Scientist: What surface does the binder cover on our target, the type IV secretion protein Rhs from Snodgrassella?

Colleague: A largely hydrophobic patch of helices and loops, which also includes a lysine and an arginine. The structures and binding effects we discuss may be believable, but all are computed, not measured.

Scientist: The target sequence is: MTTKKGESRLLTPGEITMVTSLFKTAITVTSVRVYNDTCLPFQSKFGYAVTPRGAIYWPEGKFKEDYSIEIIRYMHWFMHEMTHVWQYQMGMCVICRGLISFAVEYEYDLENGNLLSEYGMEQQASIIADYYILNRFGFDAWHGLTKHKYKGHNFNNKQLGKDFWLKIYQKTLHLFLKNPKDNKALFK

The starting minibinder is: DEKLKKELYDALRHFRERLERIVEEVDDDDDGDDGDKDEIREDAEEMLEFFEAMLEEAIEELEEKNQ

The predicted pose of the binder on its target:
Amino acid sequence: MTTKKGESRLLTPGEITMVTSLFKTAITVTSVRVYNDTCLPFQSKFGYAVTPRGAIYWPEGKFKEDYSIEIIRYMHWFMHEMTHVWQYQMGMCVICRGLISFAVEYEYDLENGNLLSEYGMEQQASIIADYYILNRFGFDAWHGLTKHKYKGHNFNNKQLGKDFWLKIYQKTLHLFLKNPKDNKALFK
Amino acid sequence: DEKLKKELYDALRHFRERLERIVEEVDDDDDGDDGDKDEIREDAEEMLEFFEAMLEEAIEELEEKNQ
């Protein structure tokens, strides 16, 4: 089935499996639309995916019929945008916060005892997408994708492997992993 | 709410001011190619239009939540 430019589709079964593996039932997956279209002028020129009101609009050339069968880079981007869907469904005005925080910092450090709710909107999306890649595809895939974003002291310590980093993420994501419907998993 | 709306308009105003300063710096640069100056000005204007559209979407979402 082909989604023409200007059209949208629902999540595929593979995409739903990806999403529910982390978000459990916190995302109403049956209502999420994925657009083979943009919603803001010049969005494609600047290469942004935009997720207003919990629907994902992809820049030209970046829409895929099923992100669950794409290369890891597109799976990571998809999970980043699905985190914005989660934030929206939890009550956050995602587009509002994106405008206020333009030039948003993606960089983060998890070695400070903070929970997910202490991070900014784009940091939260990066943390969750990065965790998904670490958990599903392992250390090498994760390390390559996060080397320009993670700023903690231990990142280049070659003696630390997947188990160490999973524990770091799981500590930060403790409330989210317990219950992603909990307001405290997202909000301070 | 009205506090968030004020923050949105303030963010747009600050962004517009930054873009205007960038354009002024390019216009004053004698080393630049005229084509390069036009491209930078056009990119700045397009980014401002992108942000203005974001603001409209944000205001619509806030008004829907307040109904």
């Amino acid at each position: 089935m082909t989604t023409k430019k200007g059209e949208s589709r629902l999540l595929t079964p593979g995409e739903i499996t990806m999403v529910t593996s982390l978000f459990k039932t916190a995302i109403t997956v049956t209502s999420v639309r994925v657009y083979n279209d943009t919603c803001l002028p010049f969005q494609s020129k600047f290469g942004y995916a935009v997720t207003p009101r919990g629907a994902i609009y992809w820049p030209e050339g970046k829409f895929k019929e099923d992100y669950s069968i794409e290369i890891i880079r597109y799976m990571h981007w998809f999970m980043h945008e699905m985190t914005h869907v989660w934030q929206y469904q939890m009550g956050m005005c995602v587009i509002c916060r994106g405008l206020i925080s333009f030039a948003v910092e993606y960089e983060y450090d998890l070695e400070n005892g903070n929970l997910l709710s202490e991070y900014g909107m784009e940091q939260q999306a990066s943390i969750i997408a990065d965790y998904y890649i670490l958990n599903r595809f392992g250390f090498d895939a994760w390390h390559g994708l996060t080397k320009h974003k993670y700023k903690g002291h231990n990142f280049n310590n070659k003696q630390l492997g997947k188990d160490f980093w999973l524990k770091i993420y799981q500590k930060t994501l403790h409330l989210f992993l317990k219950n992603p419907k909990d307001n405290k998993a997202l909000f301070k | 709410d009205e506090k968030l709306k004020k923050e949105l308009y303030d963010a747009l105003r600050h962004f517009r001011e930054r873009l205007e300063r960038i354009v002024e710096e390019v216009d004053d640069d004698d080393d630049g190619d005229d084509g390069d100056k036009d491209e930078i000005r056009e990119d700045a204007e397009e980014m401002l239009e992108f942000f203005e559209a974001m603001l409209e979407e944000a205001i619509e979402e806030l008004e829907e939540k307040n109904q």

Each mutant is compared with the parent sequence, the best design so far. What do Leu55Glu and Ala58Leu, in the binder's second helix, do?

Colleague: Predicted binding is greatly reduced. In the parent sequence, Leu55 rests on target Leu99, and Ala58 on target Ile95 and Cys96. The mutant cannot be placed reliably. A buried charge, crowding or both could be responsible, and neither substitution is kept.

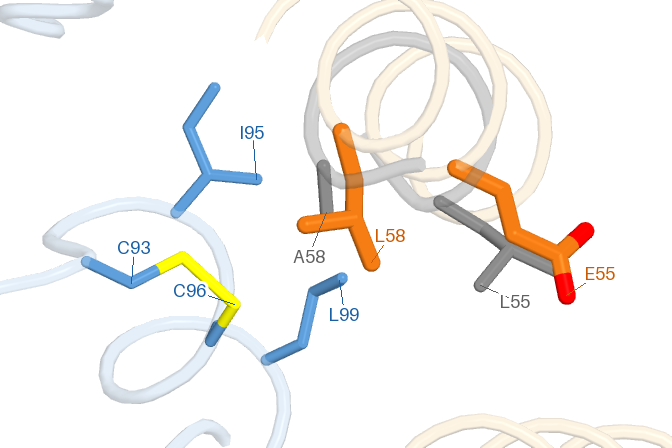
Binder Ala58Leu and Leu55Glu beside target Ile95, Cys96 and Leu99, with old side chains gray, new ones orange and target residues blue. Throughout, dashed lines are the polar contacts of just the one model drawn; some don't hold up in repeat predictions, and the text doesn't count them.

Scientist: What about Glu49Met, in the same helix?

Colleague: It is predicted to be harmless, without earning a place. Glutamate touches target Pro41 and Phe42, while methionine keeps only Phe42, so the charge seems dispensable.

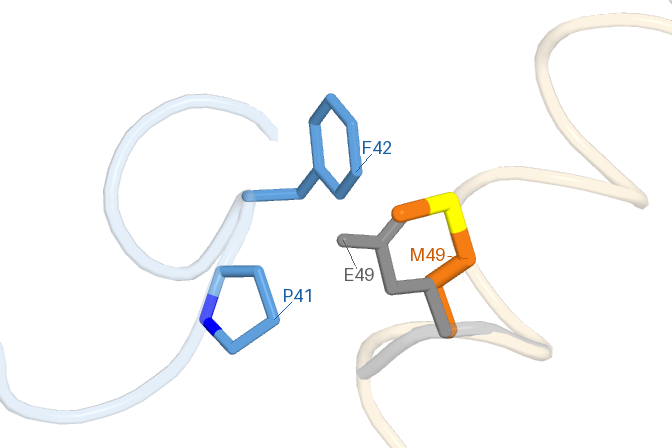
Binder Glu49Met beside target Pro41 and Phe42.

Scientist: And Glu49Gln with Glu64Pro?

Colleague: That mutant is inferior by the score. Gln49 retains only target Phe42, Pro64 loses the salt bridge to target Arg53, and binder Lys65 loses its hydrogen bond to the target's Gly91 backbone. Proline may disturb the end of the second helix, though its effect isn't isolated.

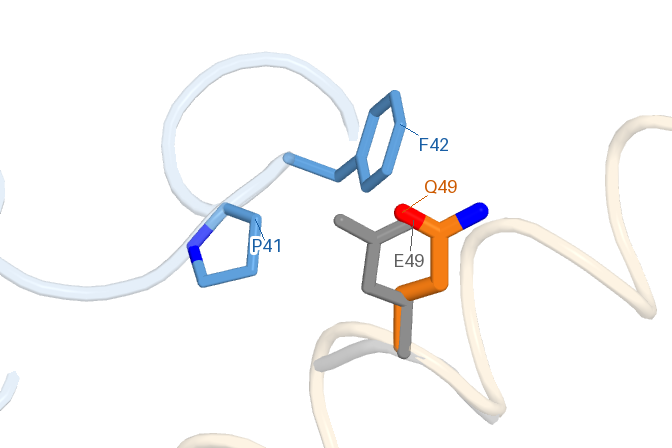
Binder Glu49Gln beside target Pro41 and Phe42.

Scientist: How does Glu57Met fare?

Colleague: Predicted binding is improved, and this becomes the parent sequence. This second-helix position trades a salt bridge with target Arg53 for packing against target Leu40 and Pro52. A flexible, nonpolar side chain apparently suits those loop residues, while binder Glu64 still pairs with the arginine.

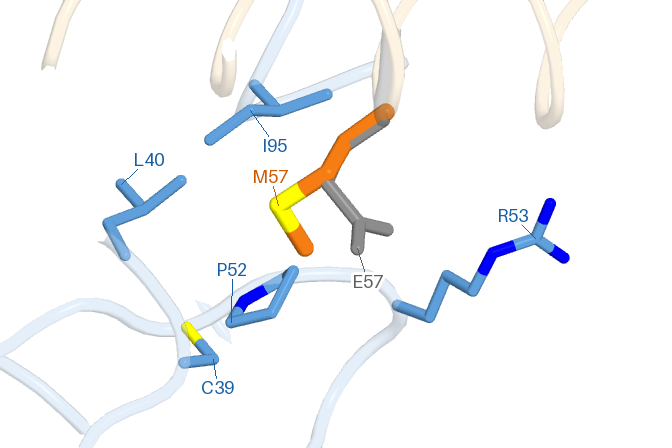
Binder Glu57Met among target Cys39, Leu40, Pro52, Arg53 and Ile95.

Scientist: What happens with Leu8Tyr, in the first helix, plus Glu49Leu?

Colleague: Together they are predicted to impair binding. Tyr8 keeps target Cys96 and Ile100 but loses Leu99, and Leu49 touches only target Phe42. Since methionine is tolerated at binder position 49, I suspect the tyrosine ring fits less well than leucine.

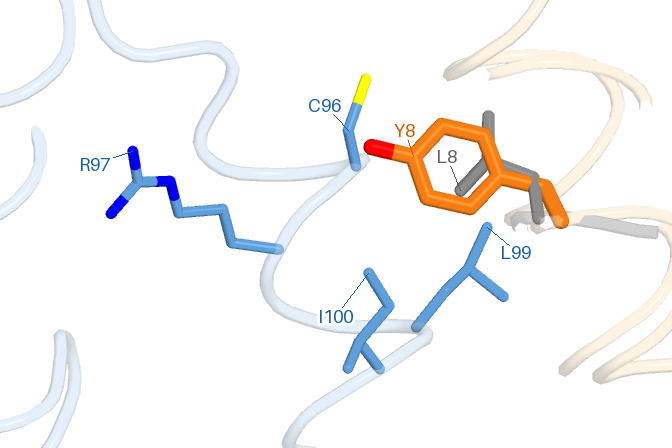
Binder Leu8Tyr near target Cys96, Leu99 and Ile100.

Scientist: And Glu46Asp with Phe50Met, in the second helix?

Colleague: Predicted binding is essentially unchanged, so the parent sequence stays. Asp46 preserves the salt bridge to target Lys45. Met50 covers target Leu40, Phe46 and Tyr48 as phenylalanine does, missing only Gln43, which suggests that a ring is optional there.

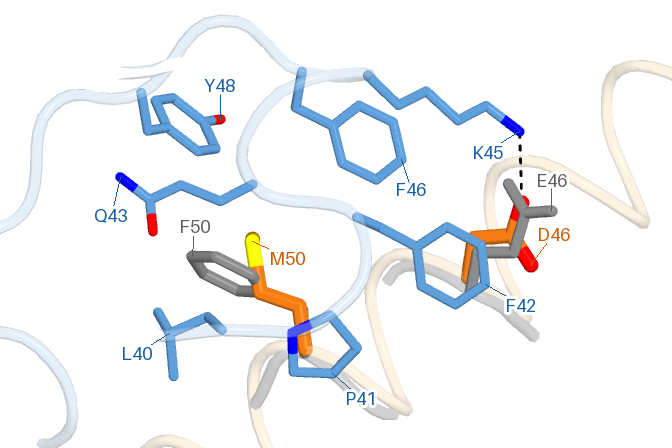
Binder Phe50Met and Glu46Asp near target Leu40, Phe42, Lys45, Phe46 and Tyr48.

Scientist: What about Glu7His and Leu55Val, one in each helix?

Colleague: The pair is predicted to be harmful. His7 gives up glutamate's contact with target Ile100. Val55 still reaches target Leu99, but binder Leu8 loses target Ile100 and binder Met54 loses target Ile95. Valine is shorter and less suited to helices, though either substitution could loosen the packing.

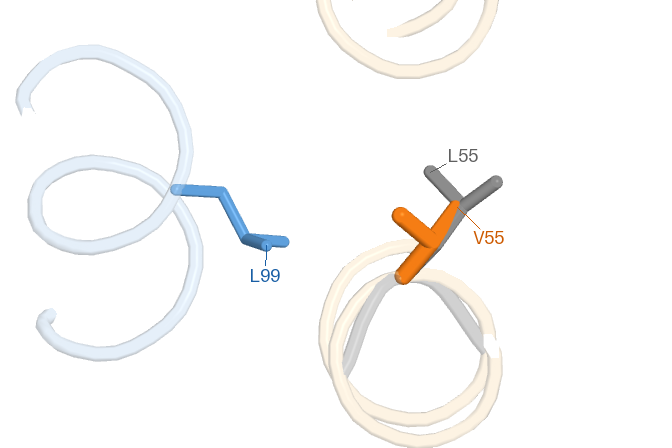
Binder Leu55Val beside target Leu99.

Scientist: How do Glu46Leu and Leu62Val compare with the parent sequence?

Colleague: They are level by the score and aren't adopted. Leu46 sacrifices the salt bridge but lies against target Phe42, Lys45 and Phe46. Further along the helix, Val62 only grazes target Cys96, which leucine contacts properly. Gains and losses may cancel, or both may be small.

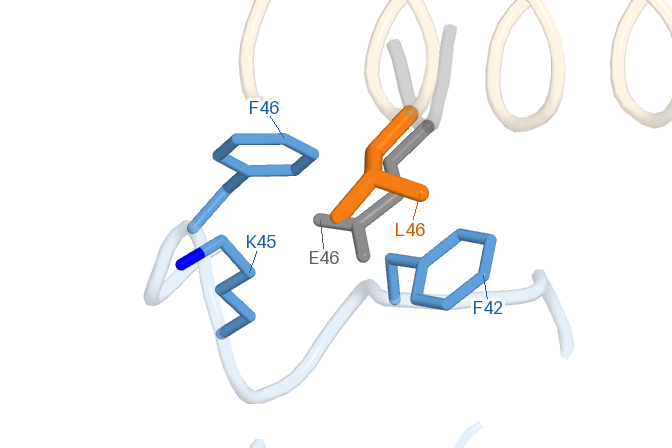
Binder Glu46Leu beside target Phe42, Lys45 and Phe46.

Scientist: What do Phe15Ile and Phe51His do?

Colleague: This mutant is superior by the score and becomes the parent sequence. From the first helix, Ile15 still meets target Phe102; from the second, His51 still meets target Leu99 and Phe102. Binder Ala11 gains contact with target Leu99 and Ile100. Smaller side chains may let the binder settle closer, but those Ala11 contacts also appear in the preceding mutant without benefit, so the explanation is incomplete. Neither substitution can take sole credit.

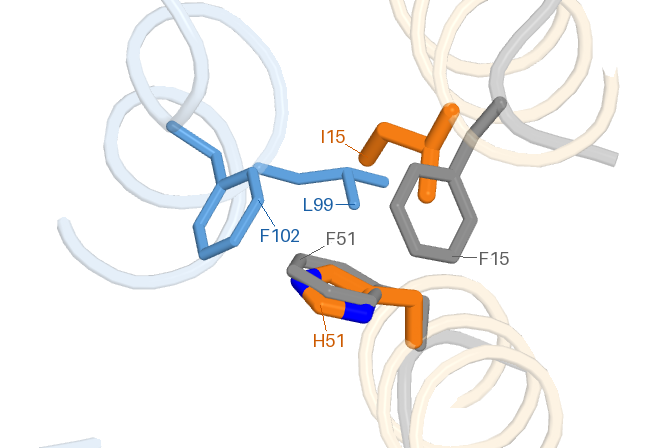
Binder Phe51His and Phe15Ile near target Leu99 and Phe102.

Scientist: And Leu8Val with Glu46Asp?

Colleague: They are predicted to be harmless, but aren't carried forward. Val8 loses target Leu99 while holding Cys96 and Ile100, and Asp46 keeps its bridge to target Lys45. Tyrosine at position 8 loses the same contact, so that loss alone probably doesn't explain the earlier result.

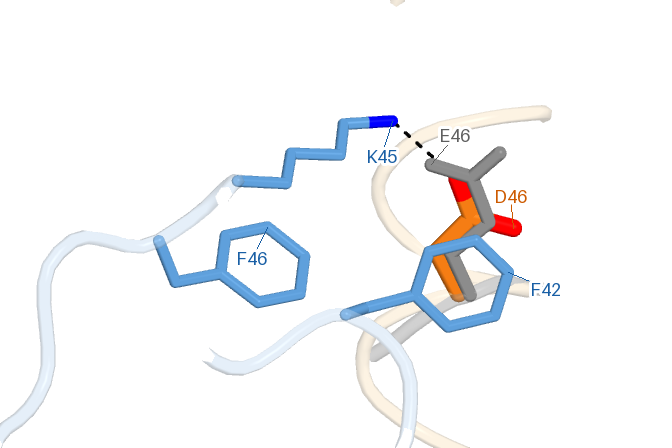
Binder Glu46Asp beside target Phe42, Lys45 and Phe46.

Scientist: What comes of Ala11Leu with Glu64Ala?

Colleague: They are predicted to impair binding severely. Leu11 touches target Ile100 but no longer Leu99, binder Glu7 loses target Ile100, and Ala64 cannot bridge to target Arg53. The larger leucine may push the first helix away, although this pair alone can't separate crowding from the lost charge.

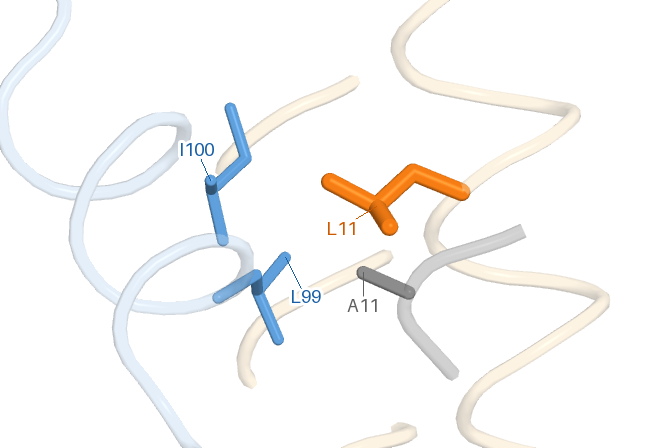
Binder Ala11Leu beside target Leu99 and Ile100.

Scientist: And Glu56Asp alone?

Colleague: Predicted binding is unchanged, and so is the parent sequence. Neither side chain at this second-helix position makes lasting contact with the target.

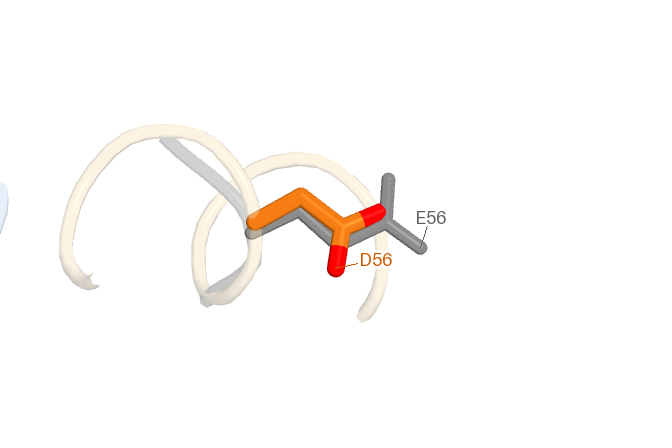
Binder Glu56Asp, with no target residue near enough to draw.

Scientist: What about Glu46Ala with Met54Pro?

Colleague: By the score, that mutant is far inferior. Ala46 keeps its packing but loses the bridge to target Lys45. Pro54 retains target Leu40, Ile95 and Leu99 but loses Gly98, while binder Ala11, His51 and Leu55 all lose target Leu99. Because the Glu46Leu mutant manages without the bridge, a proline distorting the middle of the helix is the likelier cause.

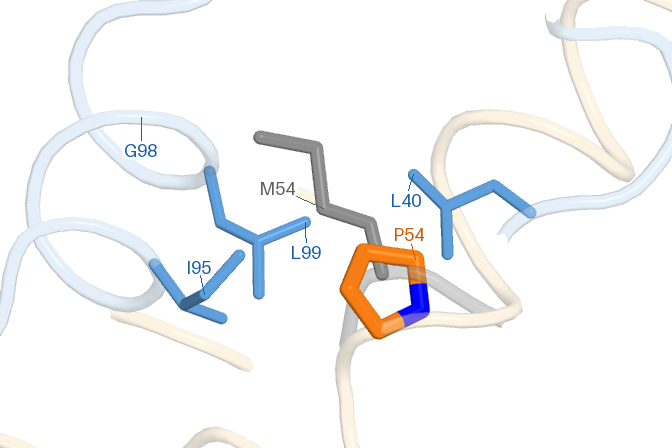
Binder Met54Pro among target Leu40, Ile95, Gly98 and Leu99.

Scientist: How does Leu4Gln with Glu64Ala turn out?

Colleague: Predicted binding is about the same, and the parent sequence stands. Leu4, early in the first helix, only brushes target Ile100, and glutamine makes no stable contact. Ala64 again gives up the bridge to target Arg53. That bridge therefore looks expendable, pointing to Ala11Leu as the earlier problem.

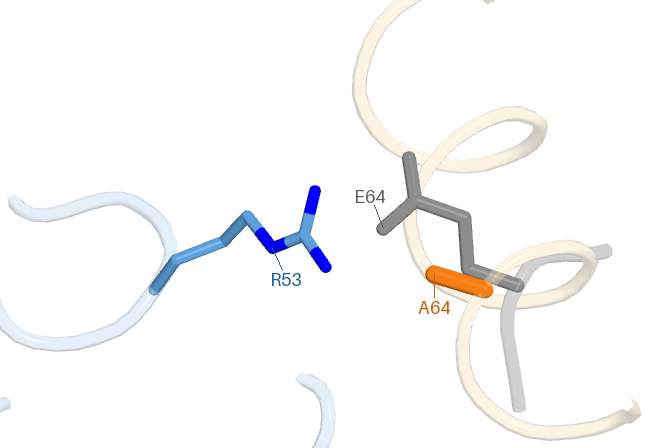
Binder Glu64Ala beside target Arg53.

Scientist: And Met47Ser with Ala58Gln?

Colleague: The combination is predicted to be very harmful. In the parent sequence, Met47 lies against target Phe46 and Ala58 against target Cys96, whereas the mutant has no dependable bound arrangement. Both mutants that enlarge position 58 behave this way, suggesting tight space, but each also replaces a hydrophobic contact residue.

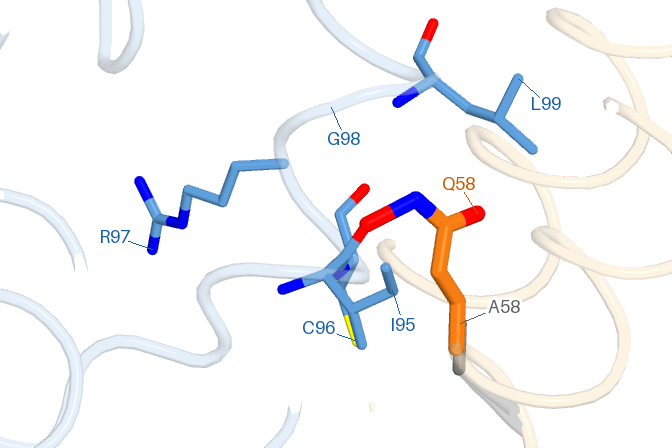
Binder Ala58Gln near target Ile95, Cys96 and Leu99.

Scientist: Which design is best overall?

Colleague: The one carrying Glu57Met, Phe15Ile and Phe51His, whose predicted binding is greatly improved over the start. Its sequence is: DEKLKKELYDALRHIRERLERIVEEVDDDDDGDDGDKDEIREDAEEMLEFHEAMLEMAIEELEEKNQ

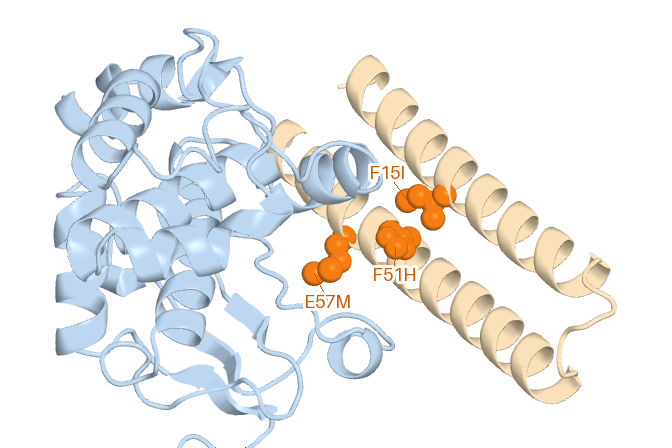
The whole final complex, with the target pale blue, the binder pale orange and binder Ile15, His51 and Met57 as orange spheres.

Scientist: So what does this target want from a binder?

Colleague: The predictions favor intact helices presenting closely fitted, mostly nonpolar side chains. Binder Phe50, Met54 and Met57 gather around target Leu40, with methionine at 57 the clearest single gain and also tolerated at 50. Binder Leu8, Ala11, Leu55 and Ala58 cover the target helix bearing Cys96, Leu99 and Ile100. Near target Phe102, binder Ile15 and His51 together are favored over two phenylalanines.

Binder positions 46 and 49 accept varied side chains, and the salt bridges from 46 and 64 each seem optional. Judging from paired substitutions, the predictions favor keeping 11 and 58 small, keeping 47 and 55 hydrophobic, and avoiding tyrosine at 8 and proline in the second helix.